Client: What is the target, and where does the binder sit?

Consultant: It is a nuclear transport factor 2 family protein from Phycisphaeraceae, possibly one domain of it. The site spans strands and neighboring helices, with a hydrophobic center and charged edges. All structures and binding effects here come from computation, not experiment.

Client: Here is the target sequence: MIGALKDGRFVEGMEEFYADDVINEEPTGARTEGKATLIENEKQVIANVATYHGIDIKSFGVGSDDGNGNGVTFAEYKLTIDMKDGSRFNPDQVQVTRWEAGKAKHVTFYYNPQY

And the starting 94-residue minibinder: SLNAQMMPPIRQIERLKIQVAMLLKAAEGMKPGSKERKKTLEKVKKKIEKIKELAAQVEKLNEIANNPIMKYALWMTDLMLEDAEEKIEKLEAQ

A model of the two together, with the target as the first chain:
């Protein structure tokens, strides 16, 4: 129950803030284009979660904001989840979000991909 | 500008969040039920109250400005507050 609410919060964030043509880049080399694809991928991840242990939001900052919807934000956090296949996902990561015209246009994640 | 007015309380939220995280980690290492843990968790609760006040200030200004980056900052703050309150509840129940 609580885990499902937290997972739905991330989809709501994507719905609210992502540009339709957002680009998402992972340090694994994965590059995904499009809000709809990213939301579907997130829903598939959520469907395979066994246990949501929590999120440790260590730092968040508005790096720049020109007042016209252009800027950069930074979030440092550790999300800890156990997947139904027995694996655990809990890297420390930084999410860099680049904003253009009021929407998140380029999202880059930095973490150790051999976690 | 409204954006310039929102940045100081946003910066204060950023600093308070770091303090909340540090205090919660410290409380995790304290003896359950101890006076030390209780005192530490009261400090966290006071900082959470201040964060809520600052977030409300930003939200009020942003009702006029409609700045999506500030809206995202507030969204992240709400998520952090929920996590912090859950951690307090868990530590107090031990």
């Amino acid at each position: 129950m609580i885990g499902a609410l937290k997972d739905g919060r991330f989809v709501e964030g994507m719905e609210e803030f992502y540009a339709d043509d957002v680009i998402n880049e992972e340090p694994t080399g994965a590059r995904t284009e499009g809000k709809a694809t990213l939301i579907e991928n997130e829903k598939q991840v959520i469907a395979n979660v066994a246990t949501y242990h929590g999120i440790d939001i260590k730092s968040f900052g508005v790096g720049s904001d020109d007042g016209n919807g252009n800027g950069v934000t930074f979030a440092e956090y550790k999300l800890t989840i156990d997947m139904k296949d027995g694996s655990r996902f809990n890297p420390d990561q930084v999410q860099v979000t680049r904003w253009e015209a009021g929407k998140a246009k380029h999202v880059t994640f930095y973490y150790n991909p051999q976690y | 500008s409204l954006n310039a007015q929102m940045m100081p309380p946003i910066r204060q939220i950023e600093r308070l969040k770091i303090q909340v995280a540090m205090l919660l980690k410290a409380a995790e290492g304290m003896k359950p039920g101890s006076k030390e843990r209780k005192k530490t968790l009261e400090k966290v609760k006071k900082k959470i109250e201040k964060i809520k006040e600052l977030a409300a200030q930003v939200e009020k200004l942003n009702e006029i400005a409609n700045n999506p980056i500030m809206k995202y900052a507030l969204w992240m703050t709400d998520l952090m507050l929920e996590d912090a309150e859950e951690k307090i509840e868990k530590l107090e129940a031990q």

How do they meet?

Consultant: Binder helices 1 and 3 cover target I57, F60 and V62. Helix 3 also reaches target R9, F17 and W99. Each round is compared with the best design so far, the baseline.

Client: Round 1 changes R to K at position 11 and Y to F at position 72. R11 hydrogen-bonds to the target's V62 backbone, and Y72 nestles among target F17, F60, T73 and W99. What happens?

Consultant: Predicted binding is reduced, so the baseline stays. Both replacements keep those contacts, but binder N3 leaves target G67 and binder K17 loses its bond to the target's I57 backbone. The missing tyrosine hydroxyl may matter, though neither change is isolated.

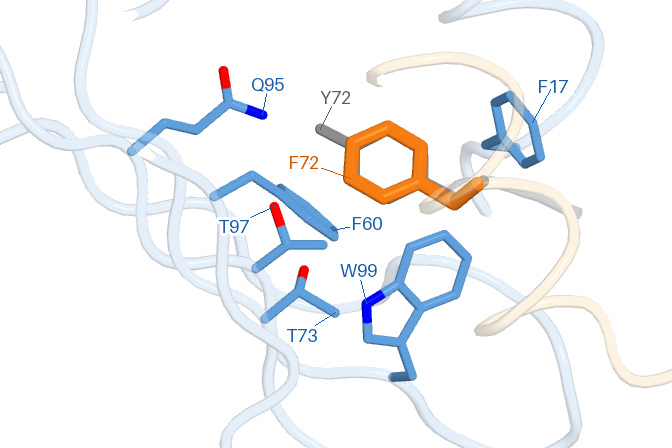
Y to F at position 72, with the old side chain gray, the new one orange, and target residues including F17, F60, T73 and W99 blue. The close-ups each come from a single predicted structure, whose polar contacts are dashed; the text follows the consensus of the predictions, so the two can differ.

Client: Round 2 changes Y to L at position 72, L to Q at position 79 and E to D at position 86. Y72 occupies that aromatic pocket, L79 touches target R9 and I57, and E86 has no lasting contact.

Consultant: The modelled interface deteriorates sharply, and the changes are dropped. L72 reaches only target F60 and W99. Q79 hydrogen-bonds to target R9 but leaves I57, and D86 stays unengaged. Poorer hydrophobic coverage is a likely cause.

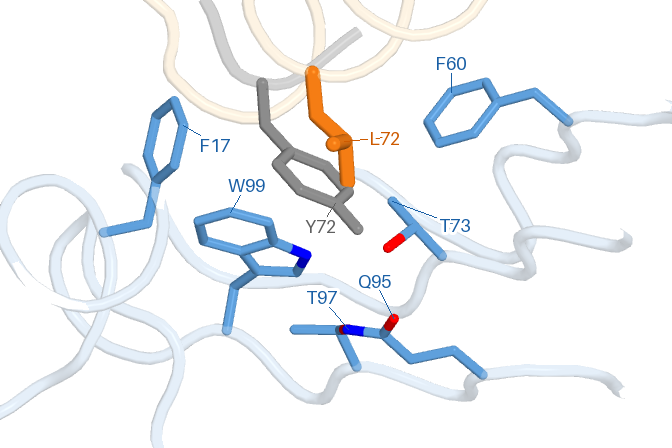
Y to L at position 72, beside target F17, F60, T73 and W99.

Client: Round 3 changes Q to E at position 57 and D to E at position 83. Q57, on helix 2, has no steady target partner, while D83 grazes target I55 and D56.

Consultant: The pair is predicted to stabilize the complex and becomes the baseline. E83 forms a salt bridge with target K6 and rests against I55, although binder K87 loses its bridge to target D56. E57 makes no contact, so glutamate's longer reach at 83 is the likelier explanation.

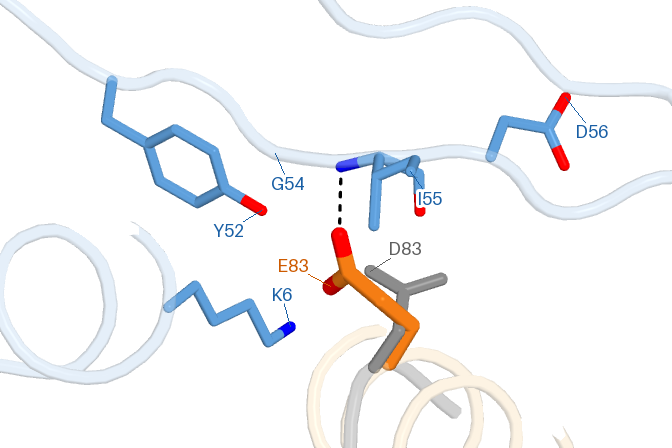
D to E at position 83, near target K6, Y52, I55 and D56.

Client: Round 4 changes K to E at position 71. K71 lies against target E16 and F17, forming a salt bridge with E16.

Consultant: Predicted binding is essentially unchanged, and the baseline keeps lysine. E71 still touches target F17 but faces the like charge of E16. That salt bridge may be worth little, or shifts elsewhere may compensate, including a hydrogen bond from binder Y72 to target Q95.

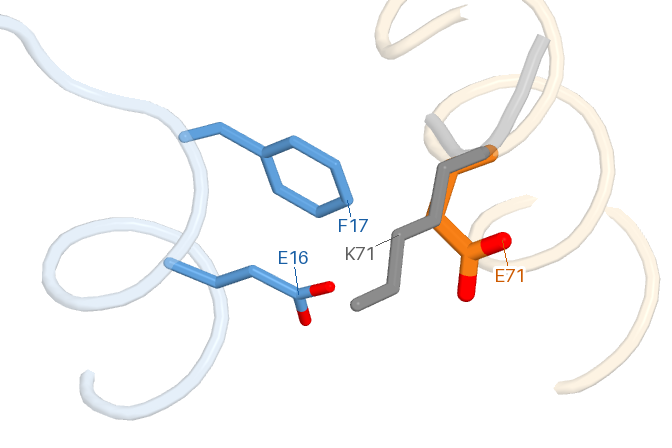
K to E at position 71, beside target E16 and F17.

Client: Round 5 changes N to L at position 3, A to S at position 21 and K to E at position 60. N3 touches target G67, A21 brushes target K58, and binder K60 has no steady contact.

Consultant: This set is computed to be favorable and is carried forward. L3 leans on target D65, S21 lightly meets target D56, I57 and K58, and E60 stays off the interface. Binder M70 also moves from target D65 to V62. Better packing may help, but no single change can take the credit.

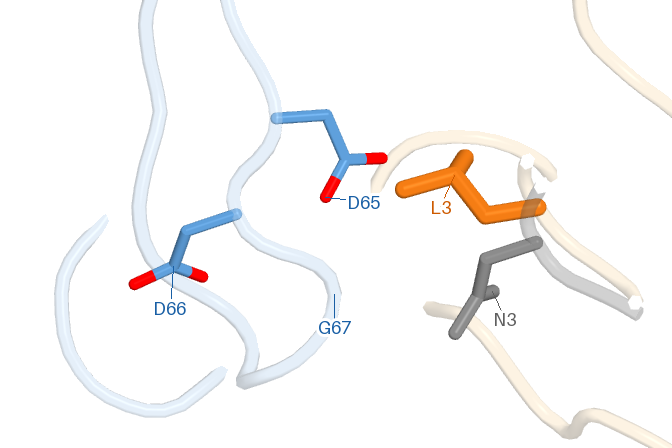
N to L at position 3, near target D65, D66 and G67.

Client: Round 6 changes K to A at position 17. In this baseline, K17 only skims target K58 and F60.

Consultant: The modelled interface improves, and alanine joins the baseline. A17 sits against target F60. The benefit plausibly comes from removing a long, positive side chain beside a hydrophobic ring and another lysine.

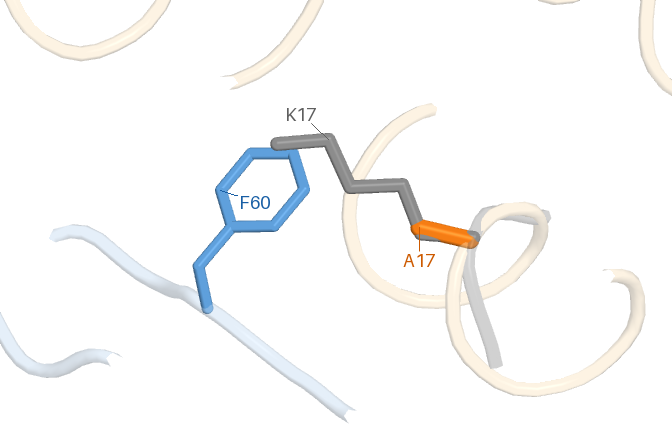
K to A at position 17, beside target F60.

Client: Round 7 changes I to T at position 13 and A to Y at position 73. I13 rests on target F60, and A73 just reaches target F60 and V62.

Consultant: Together they are predicted to destabilize the complex, so neither is kept. T13 loses contact, while Y73 presses on target F60 and V62. Binder M7 and I69 leave V62, and binder A17 leaves F60. The large ring may displace its neighbors, though threonine could share the blame.

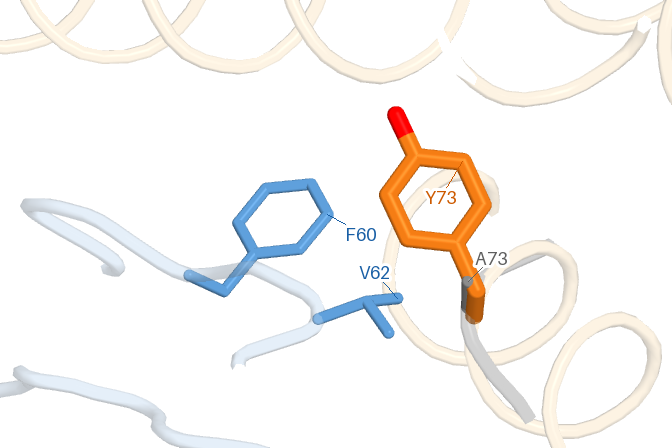
A to Y at position 73, beside target F60 and V62.

Client: Round 8 changes L to Q at position 3, K to R at position 71 and A to L at position 73. L3 touches target D65, K71 meets target E16 and F17, and A73 grazes target F60 and V62.

Consultant: The computed effect is about neutral, and the baseline stands. Q3 hydrogen-bonds to the target's D65 backbone, R71 keeps the salt bridge, and L73 covers target F60, G61 and V62. Binder M7, I69 and M70 all lose V62, so the new contacts may merely replace old ones.

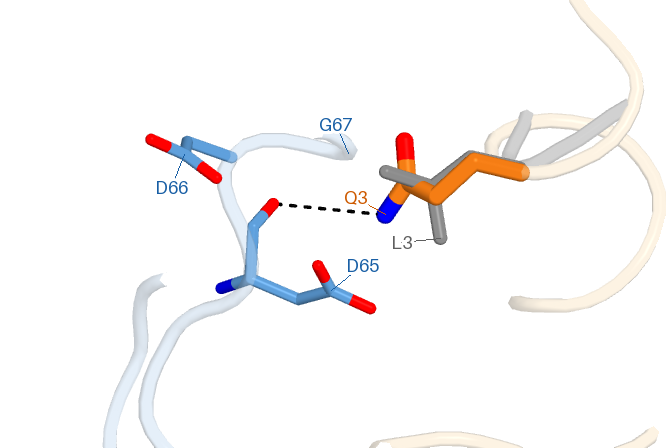
L to Q at position 3, near target D65, D66 and G67.

Client: Round 9 changes M to A at position 80, E to D at position 82 and E to Q at position 86. M80 covers target I57 and F60, E82 pairs with target R9 near the like-charged D7, and E86 is unengaged.

Consultant: Predicted binding holds level, so nothing is adopted. A80 retains only target I57. D82 keeps the bridge without crowding target D7, Q86 bonds to the target's I2 backbone, and binder D78 also pairs with R9. These polar gains may offset the lost packing.

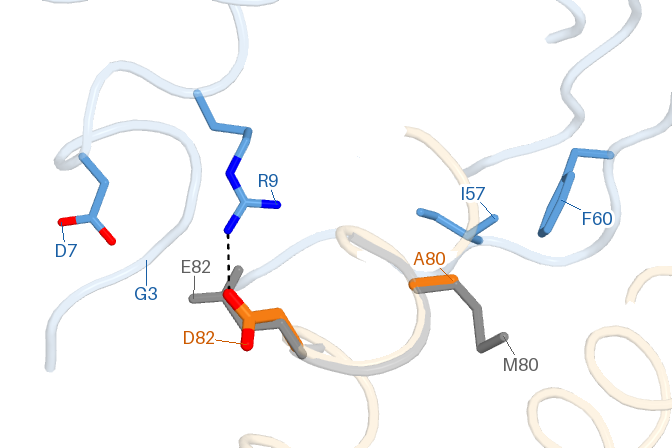
M to A at position 80 and E to D at position 82, near target D7, R9, I57 and F60.

Client: Round 10 changes K to L at position 71 and T to S at position 77. K71 contacts target E16 and F17, and T77 brushes target F60.

Consultant: The modelled interface is about as good as before, leaving the baseline in place. L71 keeps target F17 without the salt bridge, and S77 still brushes F60. As in round 4, a positive charge at 71 seems dispensable.

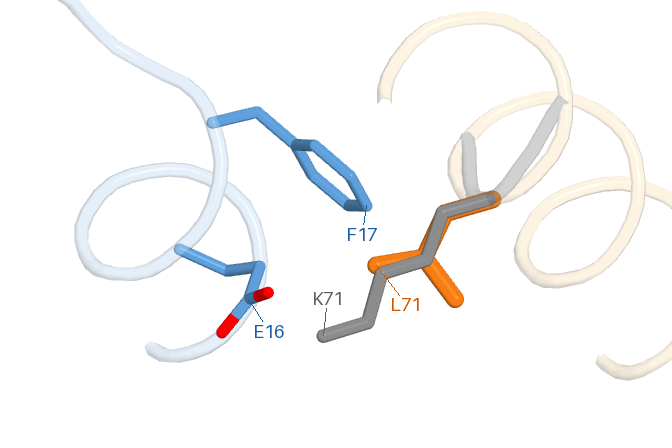
K to L at position 71, beside target E16 and F17.

Client: Round 11 changes A to G at position 17, where alanine touches target F60.

Consultant: Predicted binding hardly moves, and alanine stays. G17 only grazes target K58. Binder I13 and M80 lose target F60, while binder Y72 and A73 pick it up. This suggests that round 6 owes more to removing lysine than to alanine's own contact.

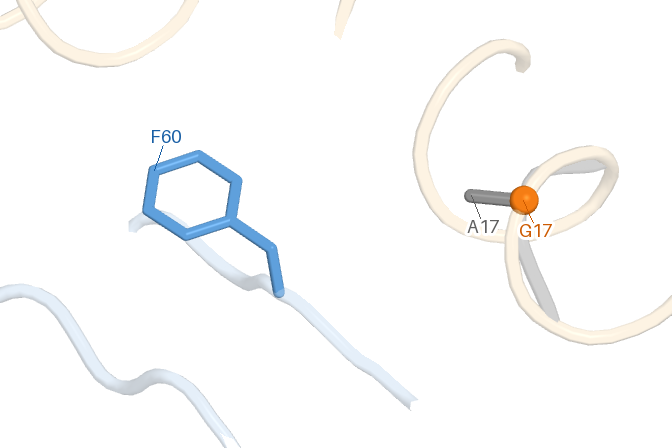
A to G at position 17, beside target F60.

Client: Round 12 changes N to Y at position 67, I to M at position 69 and L to R at position 79. N67, in a loop, hydrogen-bonds to target D65. I69 sits among target V62, D65 and W99, and L79 touches target I57.

Consultant: The combination is computed to be unfavorable and is set aside. Y67 loses the bond and only skims target G67. M69 keeps target D65 and W99 but trades V62 for G71 and V72. R79 puts positive charge against target R9. Any of these could contribute.

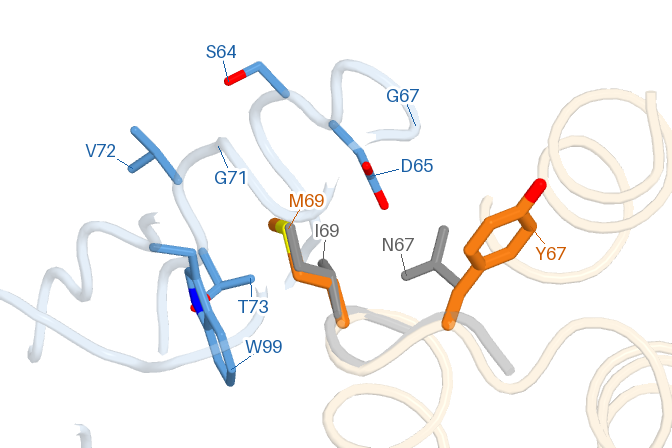
I to M at position 69 and N to Y at position 67, near target D65, G67, G71, V72 and W99.

Client: Round 13 changes M to Y at position 7 and A to E at position 73. M7 lies on target V62, and A73 lightly meets target F60 and V62.

Consultant: The complex is predicted to be about equally stable, so the baseline remains. Y7 keeps target V62 and hydrogen-bonds to D65, while E73 lies along target F60, G61 and V62. Binder I13 loses F60 and binder M70 loses V62, perhaps cancelling those gains.

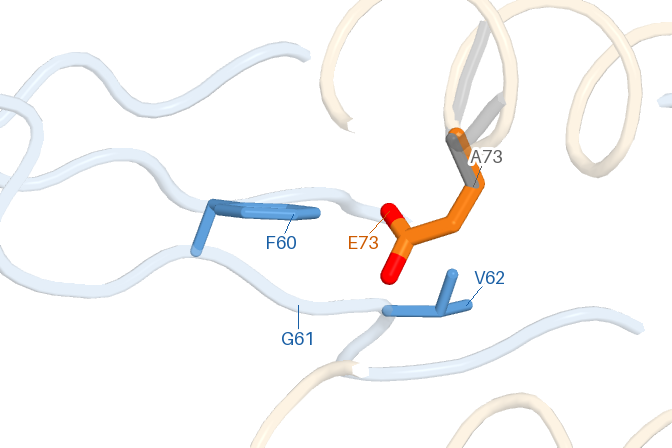
A to E at position 73, beside target F60, G61 and V62.

Client: Round 14 changes R to Q at position 11 and E to D at position 82. R11 bonds to the target's V62 backbone, and E82 pairs with target R9.

Consultant: Predicted binding is much the same, and neither is retained. Q11 has no steady contact, while D82 and binder D78 both pair with target R9. Either the R11 bond matters little or the added bridge compensates.

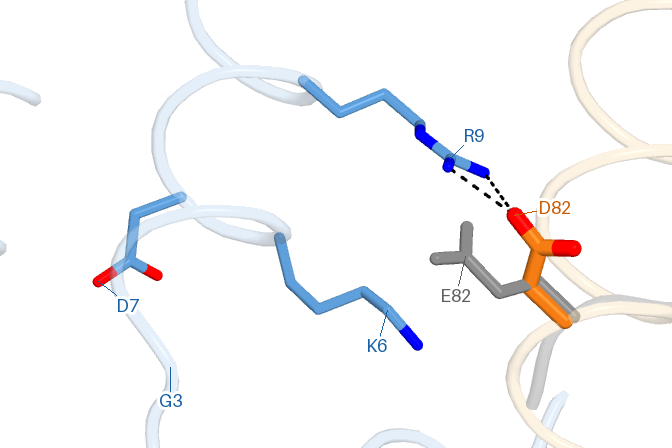
E to D at position 82, near target K6, D7 and R9.

Client: Round 15 changes K to D at position 90. K90 makes only glancing contact with target H53.

Consultant: The change is computed to be roughly neutral, so lysine stays. D90 has no lasting partner, and the position is probably too peripheral for its charge to matter.

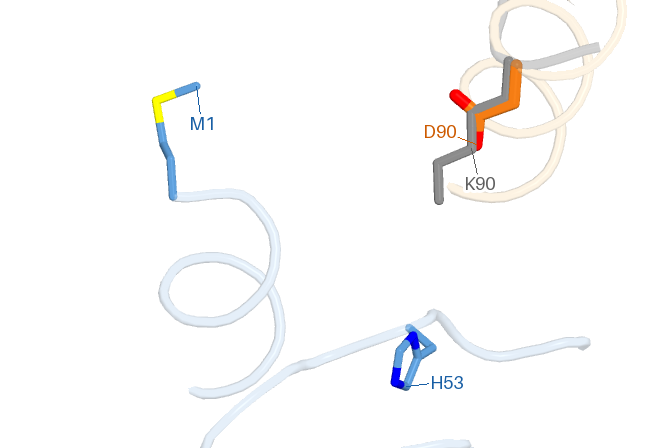
K to D at position 90, with target M1 and H53.

Client: Round 16 changes E to F at position 14, E to V at position 83 and E to Y at position 86. E14 touches target G61 and bonds to the V62 backbone. E83 now hydrogen-bonds to target Y52 and the I55 backbone, and E86 has no steady partner.

Consultant: Predicted binding is greatly reduced, and the baseline holds. F14 covers target F60, G61 and V62, V83 touches target I55, and Y86 reaches target I2. Both glutamates' hydrogen bonds disappear, as does binder R11's. Hydrophobic contact probably cannot replace them, though the individual costs are unresolved.

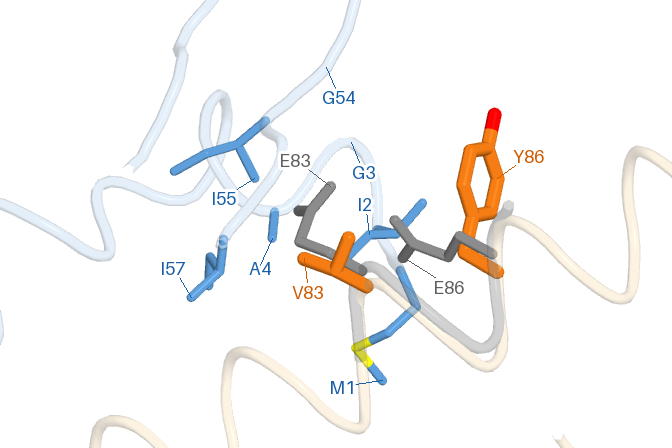
E to V at position 83 and E to Y at position 86, near target I2, G54, I55 and I57.

Client: Which design is best overall?

Consultant: The baseline from round 6: SLLAQMMPPIRQIERLAIQVSMLLKAAEGMKPGSKERKKTLEKVKKKIEKIKELAAEVEELNEIANNPIMKYALWMTDLMLEEAEEKIEKLEAQ

It carries L3, A17, S21, E57, E60 and E83. Predicted binding is greatly improved over the start, and the interface is modelled with confidence.

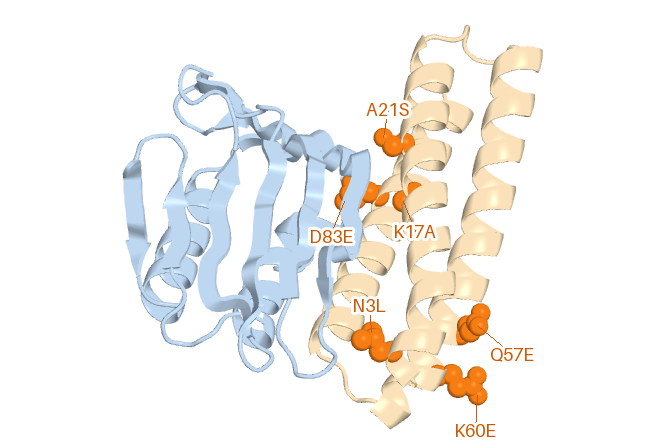
The whole final complex, with the target pale blue, the binder pale orange, and side chains that differ from the start as orange spheres.

Client: What does this target want from a binder?

Consultant: The predictions favor a hydrophobic center. Binder Y72 and W75 supply aromatic rings around target F17, with Y72 also reaching W99. Binder M76, L79 and M80 cover target I57, binder I13, M76 and M80 meet F60, and binder M7, I69 and M70 surround V62. Some of these are never varied, so their roles rest on modelled contacts alone.

Around that center, they favor a small residue at binder position 17 and polar partners: E14 for the target's V62 backbone, N67 for target D65, E83 for target Y52 and the I55 backbone, and an acid at 82 for target R9. Binder positions 71 and 90 tolerate charge reversal.

The cautions come from combined changes, so they are less certain. The predictions favor avoiding a smaller residue at 72, a polar or positive one at 79, tyrosine at 73, and hydrophobic replacements for the hydrogen-bonding glutamates at 14 and 83.